The binder covers a patch made of one helix, the stretch of chain just after it, and a nearby hydrophobic loop. This surface belongs to a DUF3168 domain-containing protein from Actinomycetes, and the binder is a nanobody.

Target sequence: MGRRLPRVNALLLAVLRSALAPRVAVGTRIPGRMRYPFVLARRVGGAAPDPRLFYDVALVDVQVWATSDAEAEDIAQQSRGALADAARPPQWAFPGLGHIQHFSEEAAPVDIPSDAEDHGIYRYQATYTLTVRPPRAA

Starting nanobody: EVKLVESGGGLVQPGGSLRLSCAASGFTFRYAPFGWYRQTPGKQRDLVADIKIDGRTNYGDSVKGRFTISRDNTKNTVYLQMNSLKPEDTAVYYCAATDIFDMDDTYWGQGTQVTVSS

Co-folded model of the target and the binder:
């Protein structure tokens, strides 16, 4: 059996929940009924650059919903920090998921104006590139 | 099945101390961040303290310096040491856990009553 490329969304969940849960809910899809504060994290692009090497380069989207602007920005910065820290040696490794080998910032967290602000909900969005590697056999 | 069982609540005088315990089973304890929340009638549950899988902690402003959260991975138990208790700390205290591998699951205990009065 060949090694599979990492499940990027599962790895994102594990990293962000390790840093933010249980206070901050974290998911890879927008839920039908959102608990605030909430972080959406998911792969939106990228590709493995060399099929002979088992790693992947993923473009990932991270969005934050919170009940104040300051809280939304703070959680966006914590999410960025968690992904960056997870990539520093020794990298955060999770059984069956692999690890982040490299982190770079494509778009820093910015405020996303929306009609939700009329209901007291504030949003931030960031975009990152992650190089990810699969779990190694023992 | 996941179980979170709180204990250690009770009646205490202002200035006193209590130690809450949350015994956990049914998931891999070391991969779950935990939190203590409290709720008074008619209000939402408020975060009191949480503890991450690497042991880092966070506290609500009203309890900083008085409460300490800790975890014991060998006993699958999370604790909340509550010192210098005030009448305002009167609430039902809930243990919560998130398994970092489960989609959308936060598990809650049944709660334990803490009452601080003269």
């Amino acid at each position: 059996m060949g090694r599979r490329l990492p499940r990027v969304n599962a790895l994102l969940l594990a990293v962000l929940r390790s840093a933010l849960a249980p206070r901050v809910a974290v998911g890879t899809r927008i839920p039908g009924r959102m608990r605030y504060p909430f972080v959406l994290a998911r792969r939106v692009g990228g590709a493995a650059p060399d099929p002979r090497l088992f790693y992947d380069v993923a473009l990932v989207d991270v969005q934050v919903w919170a009940t104040s602007d300051a809280e939304a920005e703070d959680i966006a910065q914590q999410s960025r920090g968690a992904l960056a820290d997870a990539a520093r040696p020794p990298q955060w490794a999770f059984p069956g998921l692999g690890h982040i080998q490299h982190f770079s910032e494509e778009a820093a967290p910015v405020d996303i104006p929306s009609d939700a602000e009329d209901h007291g909900i504030y949003r931030y969005q960031a975009t990152y590139t992650l190089t990810v590697r699969p779990p190694r056999a023992a | 099945e996941v179980k979170l069982v709180e204990s250690g609540g009770g009646l205490v005088q202002p200035g006193g101390s209590l130690r809450l315990s949350c015994a956990a089973s049914g998931f891999t304890f070391r991969y779950a961040p935990f939190g203590w929340y409290r709720q008074t009638p008619g209000k939402q549950r408020d975060l009191v303290a949480d503890i991450k899988i690497d042991g880092r902690t966070n506290y609500g402003d009203s309890v900083k310096g008085r409460f300490t959260i800790s975890r014991d991975n060998t006993k699958n138990t999370v604790y909340l040491q509550m010192n210098s208790l005030k009448p305002e700390d009167t609430a039902v205290y809930y243990c919560a856990a998130t398994d970092i591998f489960d989609m959308d699951d936060t598990y809650w205990g049944q709660g334990t009553q803490v009452t601080v009065s003269s």

Every structure and outcome here is computed, and nothing has been measured. Numbering runs sequentially along each chain, without an antibody scheme. Each mutant is built on the best design so far, called the template, and compared with it. All substitutions are in the binder's recognition loops, CDR1 to CDR3.

## T98V

Problem: T98 in CDR3 rests against target R17 and A21. What happens when T98V exchanges its hydroxyl for a methyl group?

Solution: The mutant is a far better predicted binder and becomes the template. V98 keeps both contacts and adds target P22, although binder Y37 loses its hydrogen bond to the target's R23 backbone. A fully nonpolar side chain probably suits the neighboring alanine and proline.

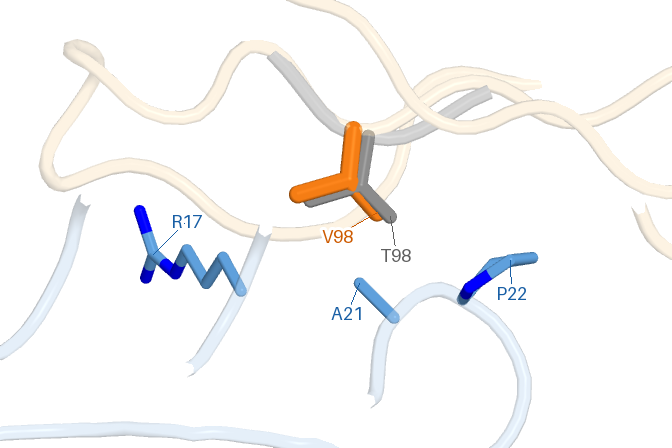
T98V beside target R17, A21 and P22, with the old side chain gray, the new one orange and target residues blue. These views use one predicted model apiece and draw its polar contacts as dashes; the text goes by what most predictions agree on, which may be fewer bonds.

## G35S, I53F and D104P

Problem: G35 in CDR1 grazes target P22, I53 in CDR2 lies against target S18, and D104 in CDR3 brushes target R17. How do G35S, I53F and D104P fare together?

Solution: They give a poorer predicted binder. F53 reaches target W92, P104 presses on R17, and S35 still only grazes P22. Binder Y31 leaves target P95 for other partners, while binder Y37 and V98 lose contact with target P22 and R17, respectively. The rearrangement may cost more than it gains.

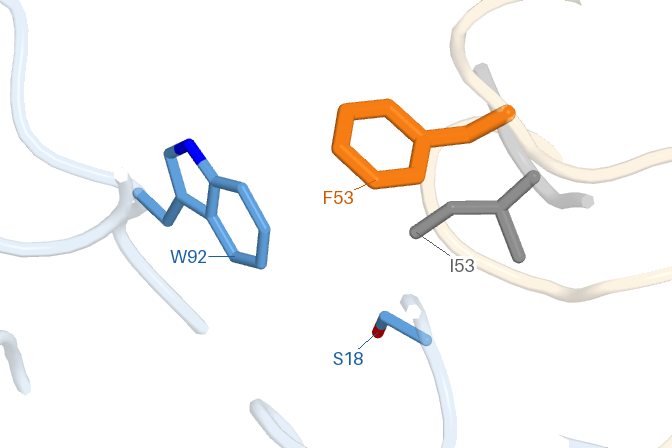
I53F with target S18 and W92.

## Y31D and D102F

Problem: Y31 in CDR1 sits on target P95, and the backbone of D102 in CDR3 hydrogen-bonds to target R17. What follows from Y31D with D102F?

Solution: The result is a far poorer predicted binder, with no reliable placement on the target. Losing either a ring against proline or an acid near arginine could be responsible.

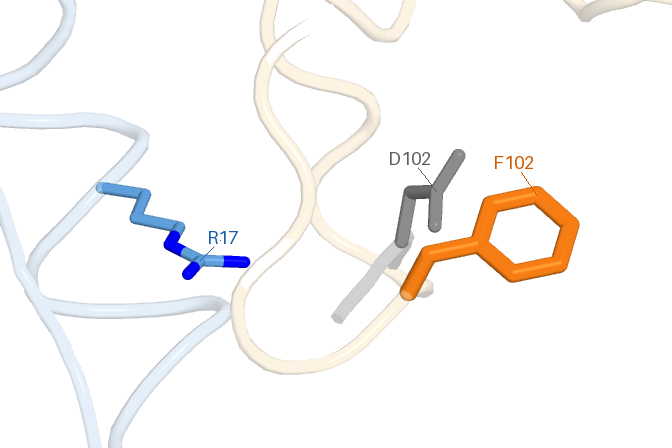
D102F with target R17.

## R56S and M103T

Problem: R56 in CDR2 skims target S18 and A19, while M103 in CDR3 leans on target L13. What does shortening both, through R56S and M103T, do?

Solution: It makes a better predicted binder, and both substitutions are carried forward. S56 has no lasting contact and T103 only brushes target R17, but the backbone of binder D99 gains a hydrogen bond to that arginine. CDR3 may settle more favorably, though neither substitution can be credited alone.

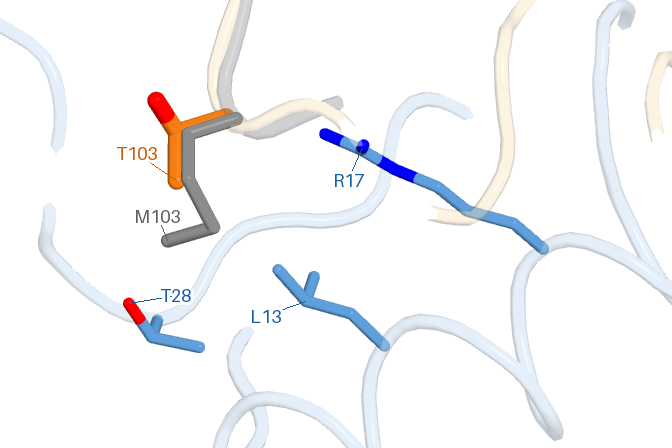
M103T with target L13, R17 and T28.

## Y31G

Problem: Y31G removes the side chain that meets target P95. How does the design respond?

Solution: It is a far poorer predicted binder, and its bound position becomes uncertain. Aromatic rings stack well on proline, so the lost contact is a likely cause; glycine may also loosen CDR1.

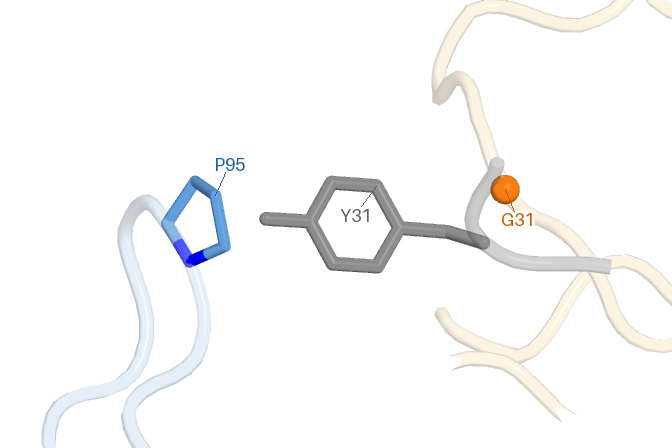
Y31G with target P95.

## K52H

Problem: K52 in CDR2 runs along target A19, L20 and A21 and hydrogen-bonds to the A21 backbone. What does K52H do?

Solution: This mutant is a much poorer predicted binder, without a dependable pose. Histidine probably lacks the reach and steady positive charge that let lysine engage a backbone carbonyl at the helix's end.

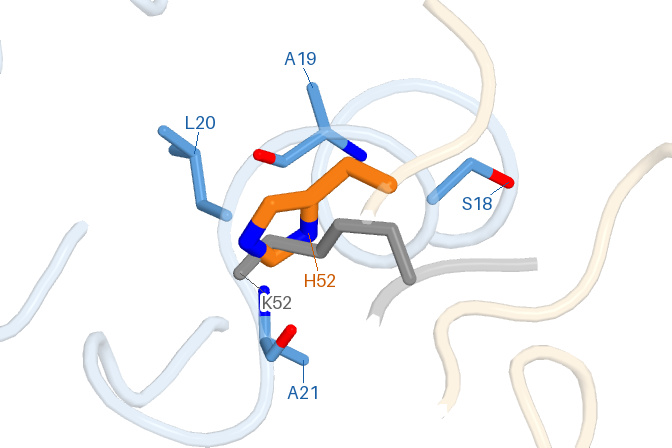
K52H with target S18 through A21.

## T106Y

Problem: T106 in CDR3 hydrogen-bonds to target R35. How does the larger side chain of T106Y compare?

Solution: The mutant is about as good a predicted binder as the template, which stays. Y106 gives up R35, lies on target P22 and hydrogen-bonds to the target backbone at P22 and V24. The trade appears even.

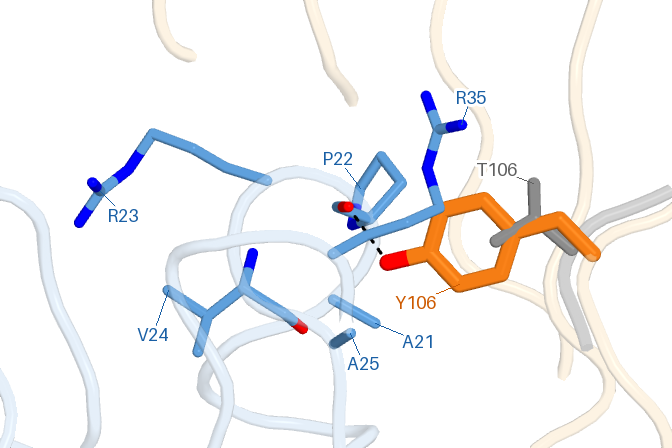
T106Y with target P22, V24 and R35.

## T103E and T106Y

Problem: T103 lightly touches target R17, and T106 bonds to target R35. What if T103E accompanies T106Y?

Solution: A poorer predicted binder results. E103 hydrogen-bonds to target T28, while Y106 contacts target P22 and R35 and bonds to the P22 backbone. Since T106Y alone is neutral, glutamate seems unfavorable in this setting, for reasons the contacts do not reveal.

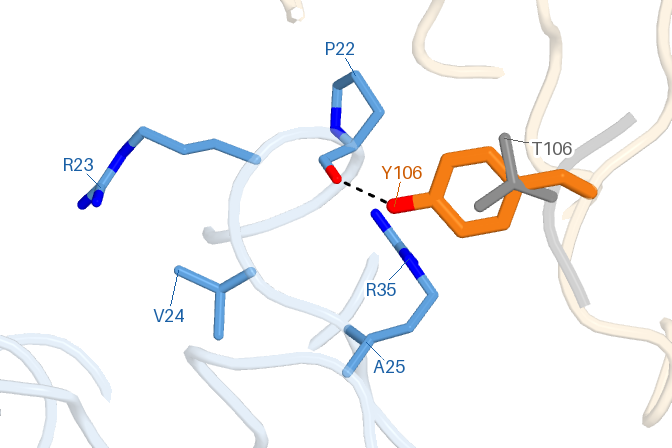
T106Y with target P22 through A25 and R35.

## I53Y, I100D and D102R

Problem: I53 meets target S18, I100 in CDR3 nestles among target A14, R17 and F94, and the D102 backbone bonds to R17. Where do I53Y, I100D and D102R lead?

Solution: They yield a far poorer predicted binder that cannot be placed with confidence. Burying aspartate in a largely nonpolar site or bringing arginine near arginine could be costly, but the effects are not separated.

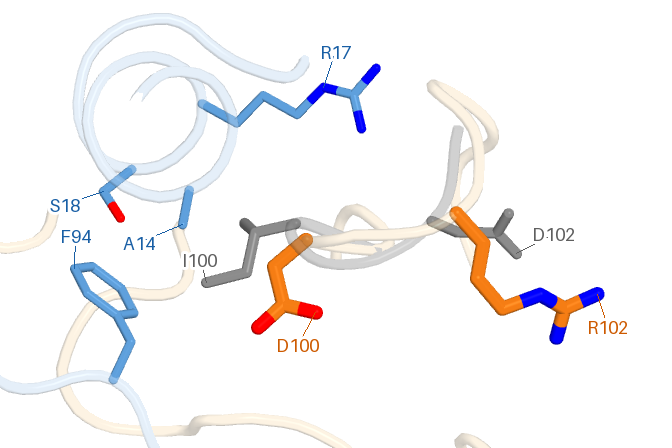
I100D and D102R with target A14, R17, S18 and F94.

## D102E

Problem: D102 holds target R17 through its backbone. Does D102E, with the same charge and one more carbon, make a difference?

Solution: Yes, it is a poorer predicted binder. E102 loses the hydrogen bond and merely grazes target L13 and R17. The shorter aspartate may help shape the loop so that its backbone faces the arginine.

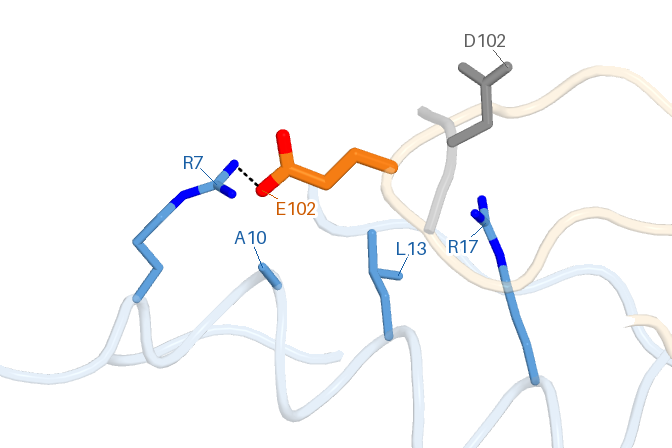
D102E with target R7, A10, L13 and R17.

## A32W, F101Y and T106W

Problem: A32 in CDR1 has no stable target contact, F101 in CDR3 lies against target F94 and L97, and T106 bonds to target R35. What comes of enlarging them with A32W, F101Y and T106W?

Solution: The mutant is a much poorer predicted binder, and no trustworthy complex emerges. Crowding by either tryptophan, or a hydroxyl on the hydrophobic patch, might explain it.

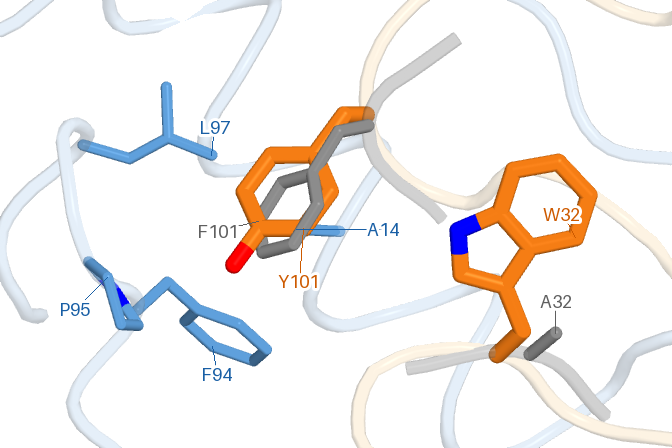
F101Y and A32W with target A14, F94, P95 and L97.

## K52I

Problem: K52 both lies along target A19 to A21 and bonds to the backbone there. How does the purely hydrophobic K52I perform?

Solution: It is a far poorer predicted binder, with an unresolved pose. Isoleucine's side chain cannot donate a hydrogen bond, which, alongside the histidine result, suggests a need for lysine's length and charged tip.

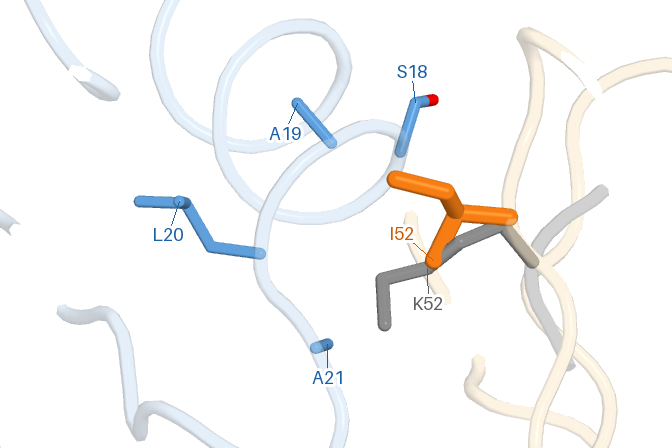
K52I with target S18 through A21.

## D105G and T106Y

Problem: D105 in CDR3 has no regular partner on the target, whereas T106 bonds to target R35. What is the effect of D105G with T106Y?

Solution: The mutant is neither a better nor a poorer predicted binder, so the template stands. G105 brushes target R17, and the backbone of binder T103 bonds to it. Y106 rests on target R17 and A25 and bonds to the target backbone at V24 and V26. These gains may only offset the lost R35 bond and glycine's added flexibility.

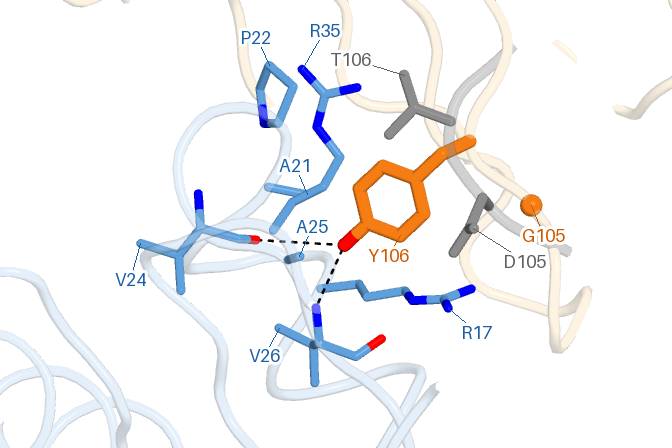
T106Y and D105G with target R17, V24, A25, V26 and R35.

## G35L and F101M

Problem: G35 just reaches target P22, and F101 covers target F94 and L97. How do G35L and F101M change matters?

Solution: Together they make a far poorer predicted binder with no convincing placement. Leucine may not fit where glycine sits, or methionine may replace the flat ring badly.

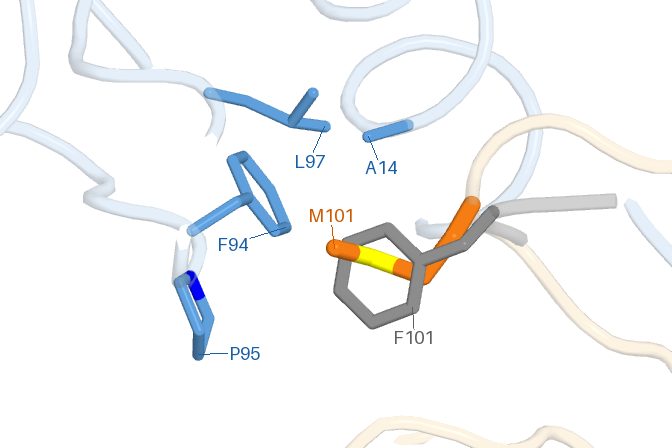
F101M with target A14, F94, P95 and L97.

## F34A and I100Q

Problem: F34 in CDR1 has a glancing contact with target P22, while I100 sits among target A14, R17 and F94. What do F34A and I100Q bring?

Solution: The outcome is a much poorer predicted binder whose position is unclear. Glutamine may be too polar for this site, and removing F34 may hollow out the nanobody's own core.

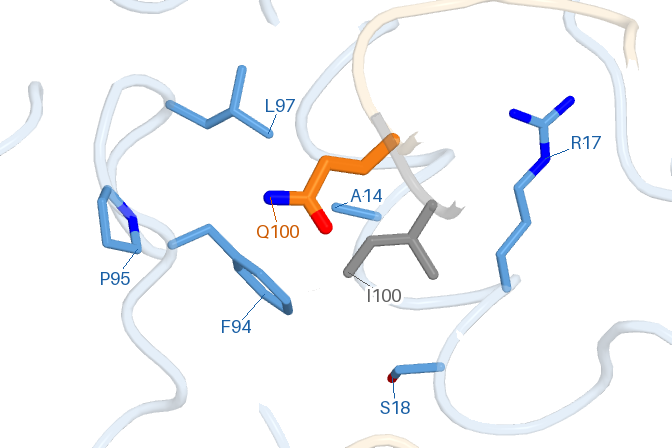
I100Q with target A14, R17 and F94.

## T103E, D105G and T106Y

Problem: T103 grazes target R17, D105 lacks a steady contact, and T106 bonds to target R35. What happens when T103E, D105G and T106Y are combined?

Solution: The mutant is a far better predicted binder, and all three enter the template. E103 stretches along target G27, T28 and R29, hydrogen-bonding to the T28 side chain and the backbone of T28 and R29, while its own backbone bonds to R17. G105 skims R17, and Y106 lies on target R17 and A25 and bonds to the target's V26 backbone.

Neither earlier pair helps, so with Y106 present, T103E and D105G depend on each other. Glycine may let the loop bend to position E103, or remove a charge that repels it.

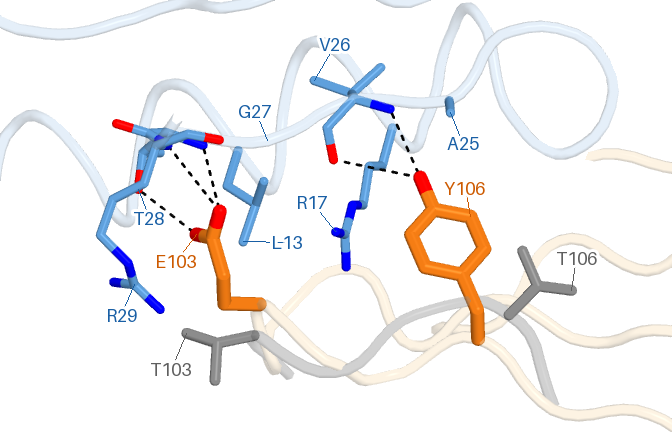
T103E and T106Y with target R17 and A25 through R29.

## K52Q and E103W

Problem: K52 contacts target A19 and bonds to the A21 backbone, while E103 engages target R17 and G27 to R29. How does K52Q with E103W compare?

Solution: It is a far poorer predicted binder, lacking a credible pose. Both substitutions remove charged groups that bond to target backbone, so either could account for the drop.

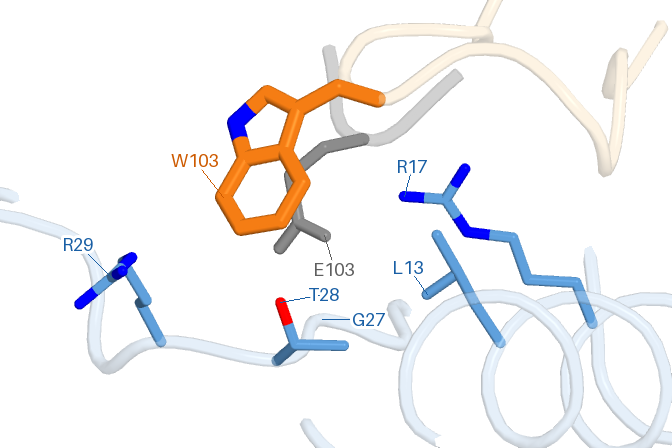
E103W with target L13, R17 and G27 through R29.

## F101V

Problem: F101 now touches target A14, F94 and L97. What does F101V, smaller but still hydrophobic, do?

Solution: It gives a poorer predicted binder. V101 retains only L97, although binder I100 gains a backbone-to-backbone hydrogen bond with target A14. Valine seems too short to span the patch.

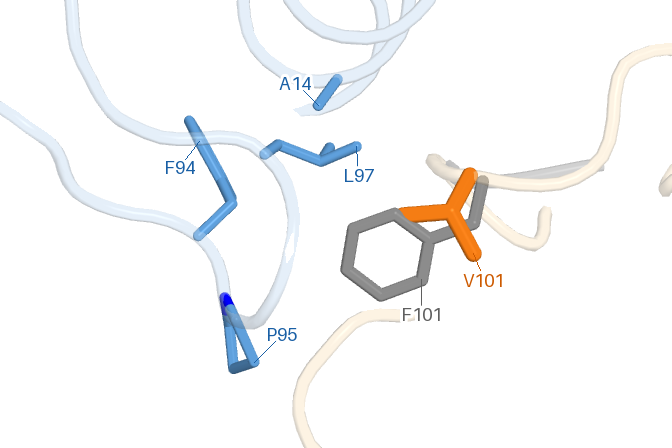
F101V with target A14, F94, P95 and L97.

## What the predictions favor

The best design overall carries R56S, T98V, M103E, D105G and T106Y. It is a far better predicted binder than the start, with a confidently modelled interface.

Its sequence: EVKLVESGGGLVQPGGSLRLSCAASGFTFRYAPFGWYRQTPGKQRDLVADIKIDGSTNYGDSVKGRFTISRDNTKNTVYLQMNSLKPEDTAVYYCAAVDIFDEDGYYWGQGTQVTVSS

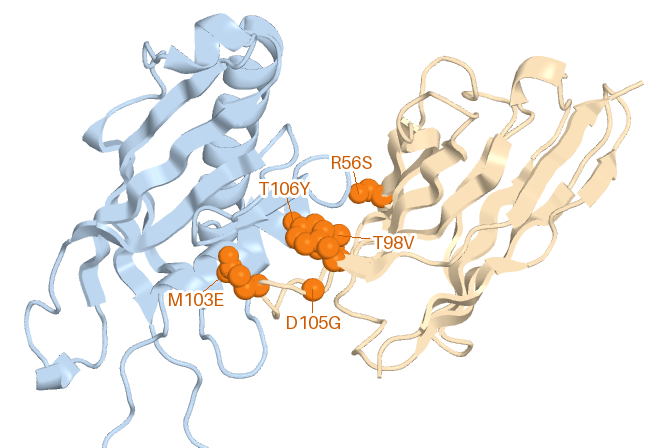
The whole final complex, with the target pale blue, the binder pale orange and side chains that differ from the start as orange spheres.

The predictions favor nonpolar side chains over the target's helix and loops: valine at binder position 98 against target A21 and P22, isoleucine at 100 and phenylalanine at 101 around target A14 and F94, and tyrosine at 31 on target P95.

For polar contacts, they favor lysine at 52 reaching the target's A21 backbone, and a CDR3 whose backbone gathers around target R17, with aspartate at 102. Glutamate at 103, facing target T28 and R29, pays off alongside glycine at 105 and tyrosine at 106.

They disfavor replacing binder K52, stripping the rings from binder positions 31 and 101, and lengthening D102. Polar residues at 100 and bulk at 32 or 35 also look best avoided, though that evidence comes only from combined substitutions.